Biochemist: The surface this nanobody covers is a patch of loops and adjoining strands on a Mangrovibacterium outer membrane protein with a beta-barrel domain.

The target: MKKIIGLAVVLIWALSTQAQGEKIGLRVGYQNTMMKVDGSKIGDTGSSFFLNVYKDARIIPFLFVHSGLQYSQAKADISGDNYTINYLGAPVGLKAKLGPVYGLAGATFNVKLSEKNSPTGDDAKWYDTNTFVGLGFNILMLNIEGRYSWGLTDINSGIHNDAFQIGLGIRF

The starting nanobody: QVQLQESGGGLVQPGGSLRLSCAASGTTISNHPMGWYRQAPGKERELVASIFKYDKTDYAESVEGRFTISRDNVKNTLYLQMNSLKPEDTAMYYCRDMKTNSWGQGTQVTVSS

Folding the sequences together gives this model.
């Protein structure tokens, strides 16, 4: 039941984009995850990737509602083992443009797809939420964007995922 | 009811050593993620050492090479061996079981000449 509702939401989002004539963007890039307990980093940060499909719906000339679907991997090296969690998430936020430069801020709701090498012996929660800010630069149909996120969810025995992303995007 | 009781704190001269103990009751701490935290006056509590499943350990950069976290599953006790102590290690030290989110009441460590 929940998977059918999730598919329907994604289809409505995609159909709404087509009906409004808005273009879809694609972002791919590098993610560096910092897993923290009570603000202190545990283990070593992990390097991984993300893939993001997004749209920006204009509210006024310089302000947009940013929404998307993101595959991302949270990874940290704890005593030689890579704790790895794969997420499917929905970032939603506001984007402000000034010329070729833009900033954005928002939140992401992630659903866990898979997990390996848990340091606690327990599985992480099925979801993880964060807030993020980002800065980017548009070049015609291309962009380069950095994003930083702060984990809001205790995913496993006090662990929170903070992350940095840098990526390249193209708007169709 | 999970209870953690720290002991072993005290006054020591710079360069000295102390061993902190954290006796656990109400749970078995084998393979639990556990940690030692410290809080100096006017500072936020910080994690200084942690031990995870299969006794994998992690240390804050400020204490690496000087502190060693370990546990004795028979005595159900967590330890922190602190060597080469410095005045900046002066703080209240707390034991935490991260799986049960349980804290001890703390033991004071003072490093002063």
């Amino acid at each position: 039941m929940k998977k059918i509702i999730g598919l329907a939401v994604v289809l409505i989002w995609a159909l709404s984009t087509q009906a409004q004539g808005e273009k879809i963007g694609l972002r791919v890039g590098y993610q560096n995850t910092m897993m923290k307990v009570d603000g202190s980093k545990i283990g070593d940060t992990g390097s991984s990737f993300f893939l993001n499909v997004y749209k920006d719906a204009r509210i006024i000339p310089f302000l947009f509602v940013h929404s998307g679907l993101q595959y991302s991997q949270a990874k940290a090296d704890i005593s030689g083992d890579n704790y790895t969690i794969n997420y499917l998430g929905a970032p939603v936020g506001l984007k402000a443009k000034l010329g070729p430069v833009y900033g954005l801020a928002g939140a992401t709701f992630n659903v866990k797809l898979s997990e390996k090498n848990s340091p606690t012996g327990d599985d992480a929660k099925w979801y993880d939420t964060n807030t993020f800010v980002g800065l980017g630069f548009n070049i015609l149909m291309l962009n380069i964007e950095g994003r930083y996120s702060w984990g809001l969810t205790d995913i496993n025995s006090g662990i929170h995922n903070d992350a940095f992303q840098i990526g390249l995007g193209i708007r169709f | 009811q999970v209870q953690l009781q720290e002991s072993g704190g005290g006054l020591v001269q710079p360069g000295g050593s102390l061993r902190l103990s954290c006796a656990a009751s109400g749970t078995t701490i084998s393979n639990h993620p556990m940690g030692w935290y410290r809080q100096a006056p006017g500072k936020e509590r910080e994690l200084v050492a942690s031990i995870f499943k299969y006794d994998k350990t992690d240390y804050a950069e400020s204490v690496e090479g000087r502190f060693t976290i370990s546990r004795d599953n028979v005595k159900n006790t967590l330890y922190l061996q602190m060597n080469s102590l410095k005045p900046e290690d002066t703080a209240m030290y707390y034991c935490r079981d991260m799986k049960t989110n349980s804290w001890g009441q703390g033991t004071q460590v003072t490093v002063s000449s």

Structural biologist: Every structure and outcome here is computed from models of the complex, not measured. Numbering runs sequentially along each chain, without an antibody scheme.

Biochemist: What do Phe52Leu, Lys53Arg and Lys56Ser do in the nanobody's CDR2?

Structural biologist: Phe52 rests against target Ile78 and Pro119, Lys53 against the Pro119–Gly121 loop, and Lys56 touches Ser79 and pairs with Asp81. The mutant is predicted to bind worse than the start, our incumbent. Its placement is uncertain, but losing a ring and a salt bridge could both matter.

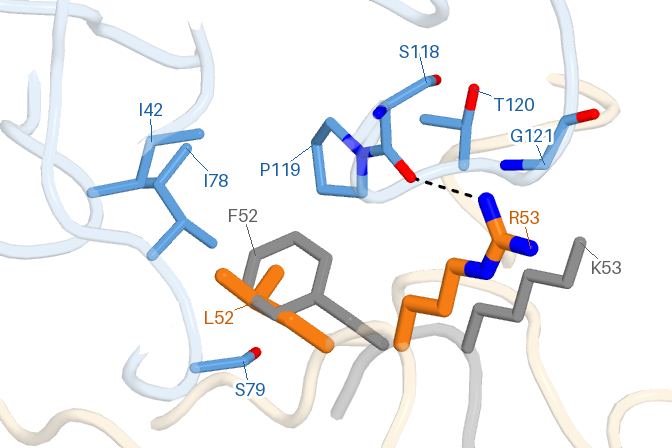
Lys53Arg and Phe52Leu near target Ile78 and Pro119, with old side chains gray, new ones orange and target residues blue. Here and below, any dashes link polar atoms that lie close in one sampled model; some don't hold up in repeat predictions, and the text doesn't count them.

Biochemist: And Met98Gly with Lys99Tyr, in CDR3?

Structural biologist: Met98 touches target Val37, and Lys99 forms a salt bridge with Asp122. Predicted affinity decreases. No reliable pose emerges, though tyrosine cannot supply that positive charge.

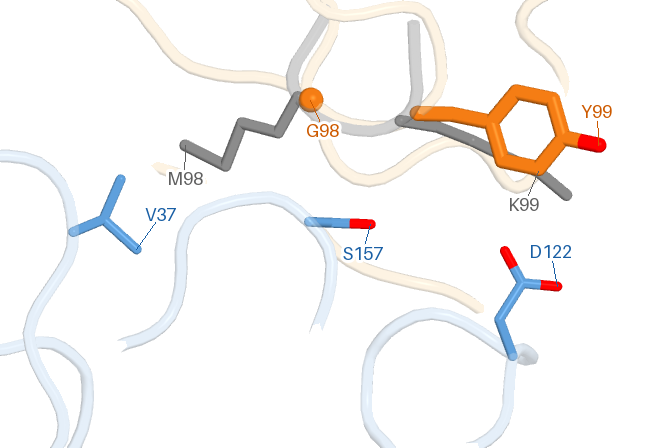
Lys99Tyr and Met98Gly, overlaid on the incumbent's pose, near target Val37 and Asp122.

Biochemist: What about Asp58Glu and Lys99Arg?

Structural biologist: Asp58 hydrogen-bonds to the target's Gly43 backbone, while Lys99 pairs with Asp122. This scores below the incumbent, without a dependable model. Both charges survive, so side-chain length or shape may matter.

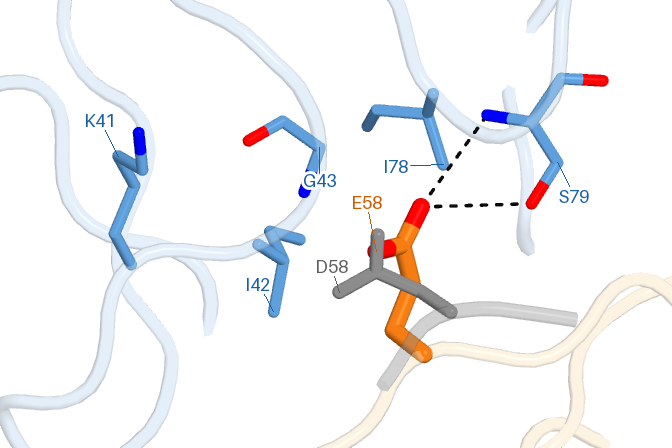
Asp58Glu near target Gly43 and Ser79.

Biochemist: Phe52Ile with Thr57Ser?

Structural biologist: Phe52 meets target Ile78 and Pro119; Thr57's backbone bonds to Ser79. The pair is predicted to destabilize the complex. The geometry is unresolved, but serine keeps the same backbone, so I suspect the missing ring.

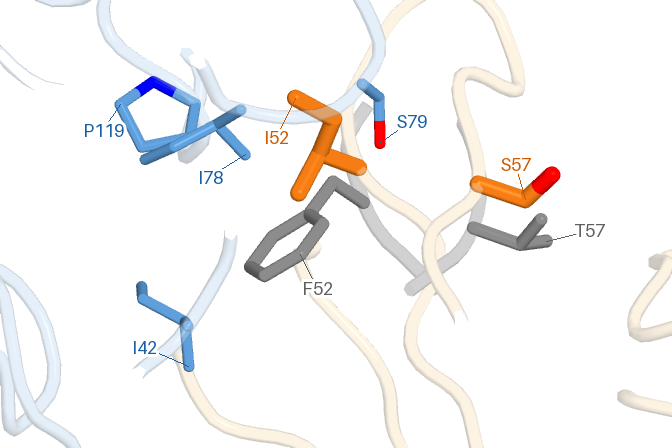
Phe52Ile and Thr57Ser beside target Ile78, Ser79 and Pro119.

Biochemist: How about Asn31Ala, Phe52Thr and Arg96His?

Structural biologist: Asn31, in CDR1, grazes target Thr120, Phe52 covers Ile78 and Pro119, and Arg96 pairs with Asp38. Predicted affinity decreases sharply, leaving no trustworthy pose. A small polar threonine probably suits that hydrophobic patch poorly, though the other mutations may contribute.

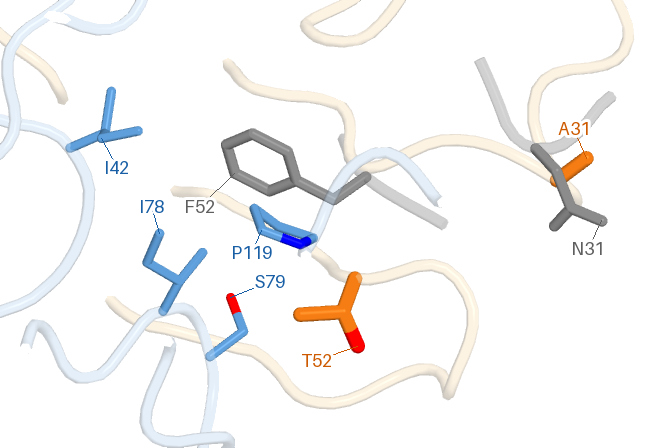
Phe52Thr and Asn31Ala, with target Ile78 and Pro119.

Biochemist: Asp58Gly and Arg96Leu?

Structural biologist: The original residues engage the target's Gly43 backbone and Asp38, respectively. The mutant is predicted to bind worse. Its contacts are uncertain, but neither new residue offers side-chain hydrogen bonds.

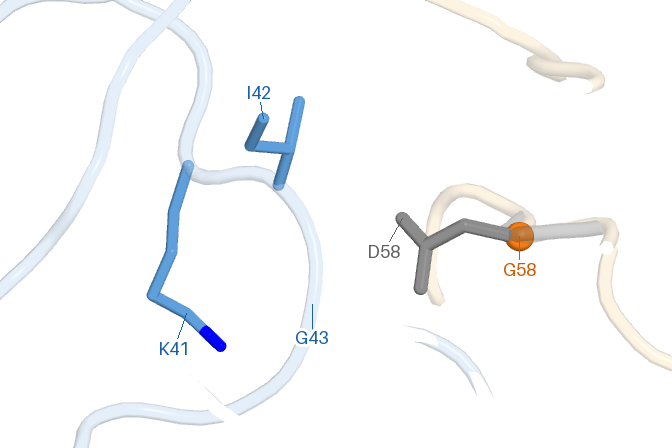
Asp58Gly, overlaid on the incumbent's pose, near target Gly43.

Biochemist: What if Met98Phe accompanies Lys99Tyr?

Structural biologist: Met98 lies against target Val37, and Lys99 against Asp122. This scores below the incumbent and cannot be placed reliably. Lys99Tyr has now lost beside both a tiny and a bulky neighbor, which casts suspicion on it.

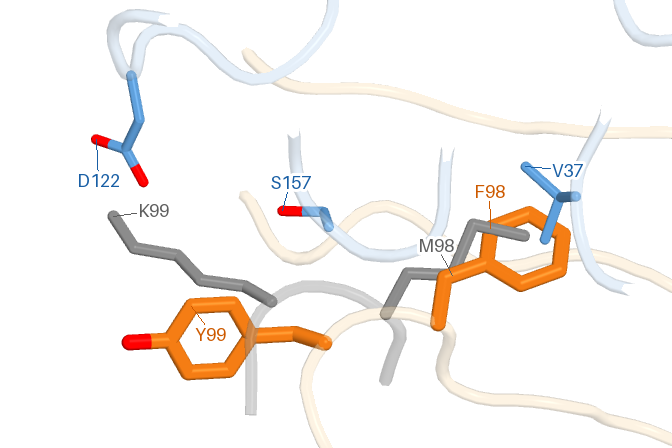
Lys99Tyr and Met98Phe near target Val37 and Asp122.

Biochemist: Take Phe52Met, Lys53Glu and Lys99Pro.

Structural biologist: Phe52 and Lys53 both meet target Pro119, and Lys99 pairs with Asp122. These mutations are predicted to destabilize the complex. No binding mode is convincing; removing the ring and both positive charges leaves several possible causes.

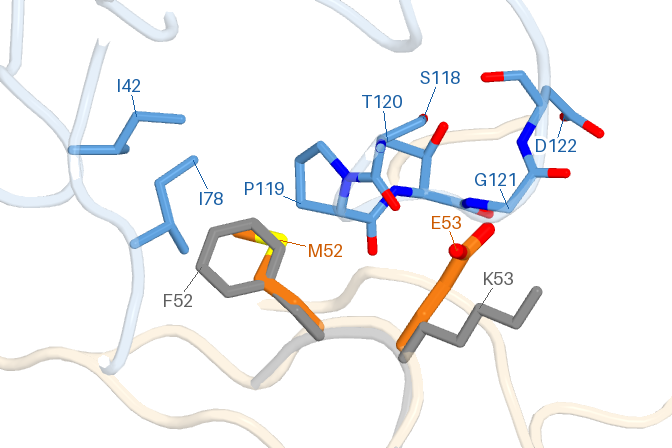
Lys53Glu and Phe52Met, overlaid on the incumbent's pose, near target Ile78 and Pro119.

Biochemist: And Lys53Trp with Thr57Tyr?

Structural biologist: Lys53 and Thr57 use their backbones to bond to target Pro119 and Ser79. Predicted affinity decreases. The pose is doubtful, but bulky rings might hinder such close approaches.

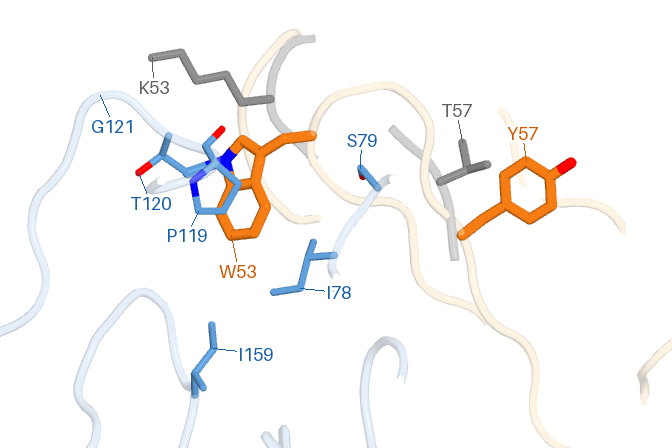
Lys53Trp and Thr57Tyr near target Ser79, Pro119 and Thr120.

Biochemist: What happens with Pro33Phe and Phe52Ser?

Structural biologist: Pro33, in CDR1, touches target Thr120, and Phe52 touches Ile78 and Pro119. The mutant scores below the incumbent, with no settled orientation. Serine probably leaves the hydrophobic patch uncovered, which could mask whatever Phe33 does.

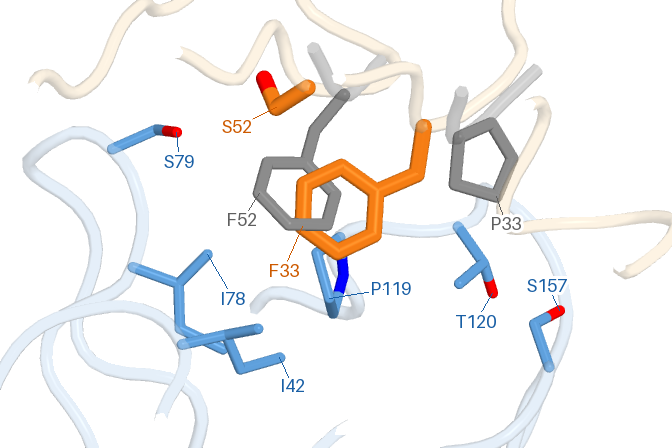
Pro33Phe and Phe52Ser near target Ile78, Pro119 and Thr120.

Biochemist: Asn31Gln with Pro33Gln?

Structural biologist: Both original residues meet target Thr120, Asn31 only lightly. This is predicted to bind worse. The model is too uncertain to explain why, though position 33 may prefer something nonpolar.

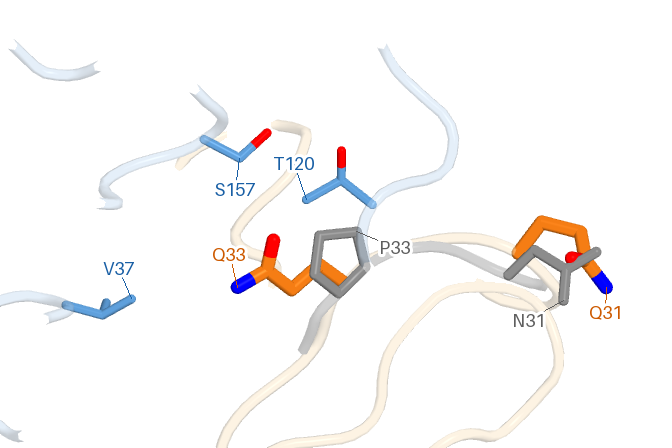
Pro33Gln and Asn31Gln near target Val37 and Thr120.

Biochemist: What about Pro33Phe with Phe52Tyr?

Structural biologist: Again, Pro33 meets target Thr120, and Phe52 meets Ile78 and Pro119. Predicted affinity increases greatly, and this becomes the incumbent. Phe33 reaches Val37 and Ile159 as well as Thr120, Tyr52 keeps the old ring's partners, and Lys53 now also nestles against Pro119. Broader hydrophobic contact is the likely reason. Since Phe33 lost alongside Ser52, the gain seems to require a ring at 52, though I cannot say whether the hydroxyl helps.

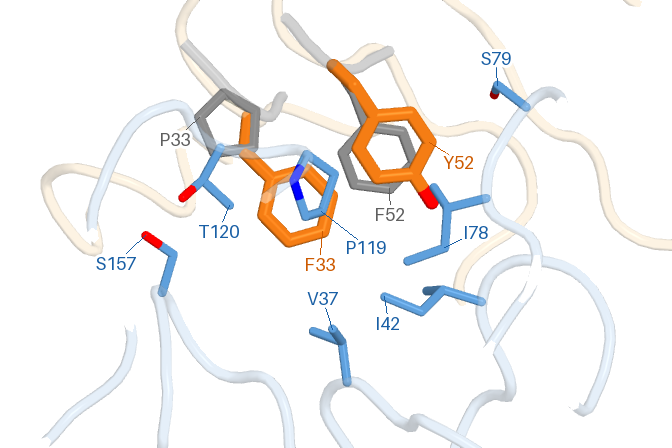
Phe52Tyr and Pro33Phe among target Val37, Ile78, Pro119 and Thr120.

Biochemist: On that background, Lys53Val, Asp58Leu and Met98Gln?

Structural biologist: Lys53 now bonds to the backbone of target Ser118 and Pro119, Asp58 to that of Gly43, and Met98 touches Val37 and Ser157. The mutant scores far below the incumbent and has no credible pose. Valine and leucine lack polar tips, so lost hydrogen bonds are a plausible cause.

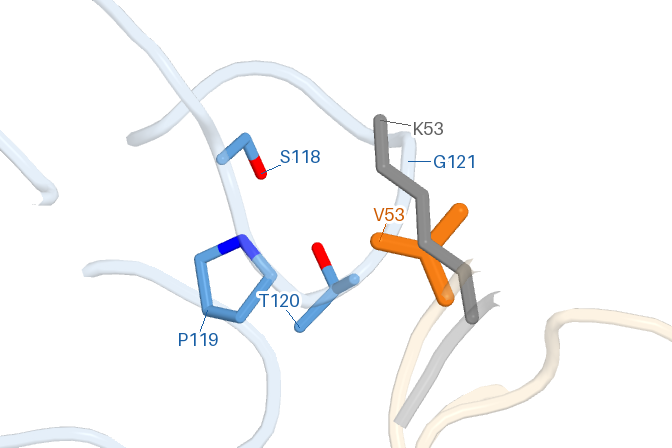
Lys53Val beside target Ser118, Pro119 and Gly121.

Biochemist: And Ser30Lys, Tyr54Asp and Met98Gly?

Structural biologist: Ser30 and Tyr54 make no lasting target contact; Met98 touches Val37 and Ser157. Together they are predicted to stabilize the complex greatly, and all are carried forward. Lys30 and Asp54 also lack lasting contacts, and Gly98 just brushes Ser157.

Elsewhere the interface shifts. Phe33 gains target Ile42, and Asp58 trades Gly43 for Ser79. Target Asp38 loses its bonds to nanobody Tyr37 and Arg96 but pairs with framework Arg45. Removing methionine may let the nanobody settle differently, although no mutation is isolated. Gly98's earlier loss came with Lys99Tyr, on another background.

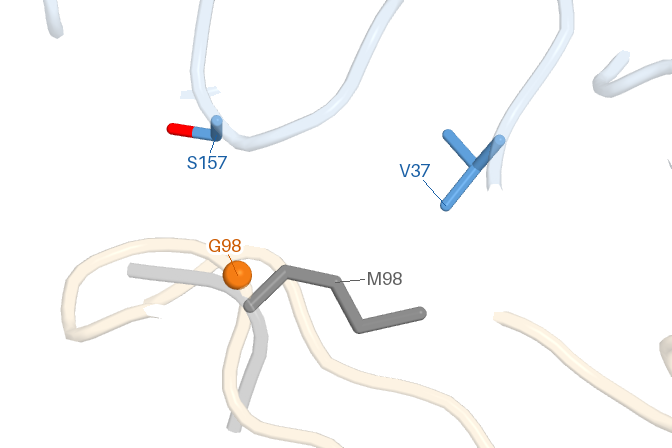
Met98Gly near target Val37 and Ser157.

Biochemist: From there, Gly98Trp and Lys99Tyr?

Structural biologist: Gly98 skims target Ser157, and Lys99 keeps its Asp122 salt bridge. The mutant is predicted to bind worse. Trp98 touches Val37 and Ser157 and hydrogen-bonds to Asp38, while nanobody Tyr37 gains bonds to target Val37 and Ser40. But Tyr99 touches Asp122 without charge pairing, Arg45 loses Asp38, and the Leu47–Ser40 and Arg96–Ser157 hydrogen bonds disappear. The additions apparently cannot repay those losses.

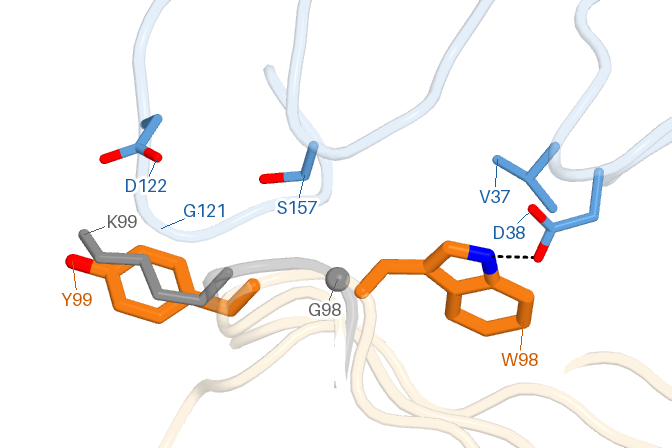
Gly98Trp and Lys99Tyr near target Val37, Asp38, Asp122 and Ser157.

Biochemist: What do Tyr52Gly and Asp58Glu do?

Structural biologist: Tyr52 covers target Ile78 and Pro119, and Asp58 bonds to Ser79. Predicted affinity decreases steeply. The placement is unreliable, but the result fits every other loss of the ring at 52; the longer acid may also hurt.

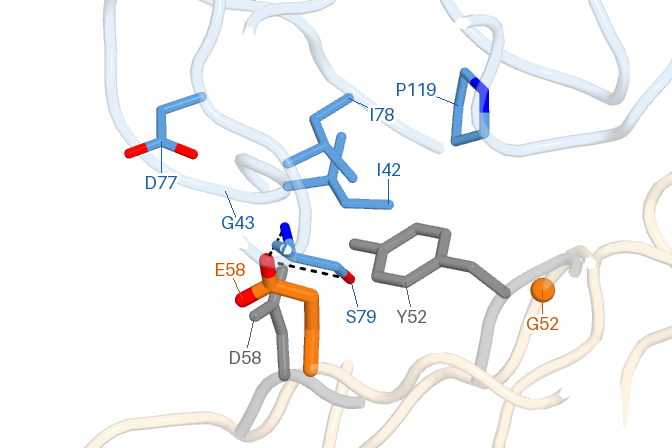
Asp58Glu and Tyr52Gly near target Ile78, Ser79 and Pro119.

Biochemist: Which design comes out best overall?

Structural biologist: The one carrying Ser30Lys, Pro33Phe, Phe52Tyr, Tyr54Asp and Met98Gly. It is predicted to bind far better than the start, with a confidently modelled interface.

Its sequence: QVQLQESGGGLVQPGGSLRLSCAASGTTIKNHFMGWYRQAPGKERELVASIYKDDKTDYAESVEGRFTISRDNVKNTLYLQMNSLKPEDTAMYYCRDGKTNSWGQGTQVTVSS

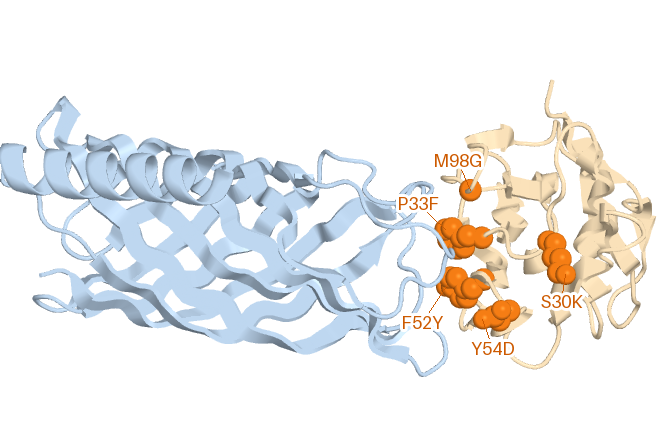
The whole final complex, with the target pale blue, the nanobody pale orange and side chains that differ from the start as orange spheres.

Biochemist: So what does this target want from a binder?

Structural biologist: The predictions favor aromatic rings at nanobody position 33, against target Val37, Ile42, Thr120 and Ile159, and at 52, against Ile78 and Pro119. Around them, they favor Lys53 along the Ser118–Gly121 loop, and Thr57's backbone and the short acid Asp58 bonding to Ser79. Positive side chains meet the target's acids: Arg45 with Asp38, Lys56 with Asp81 and Lys99 with Asp122. Leu47 holds Ser40, Arg96 holds Ser157, and glycine suits 98 in this combination.

They argue against nonaromatic residues at 52 and against replacing Lys53, Asp58 or Lys99, even with the same charge. Because the mutations always come in groups, each single-position preference remains an inference.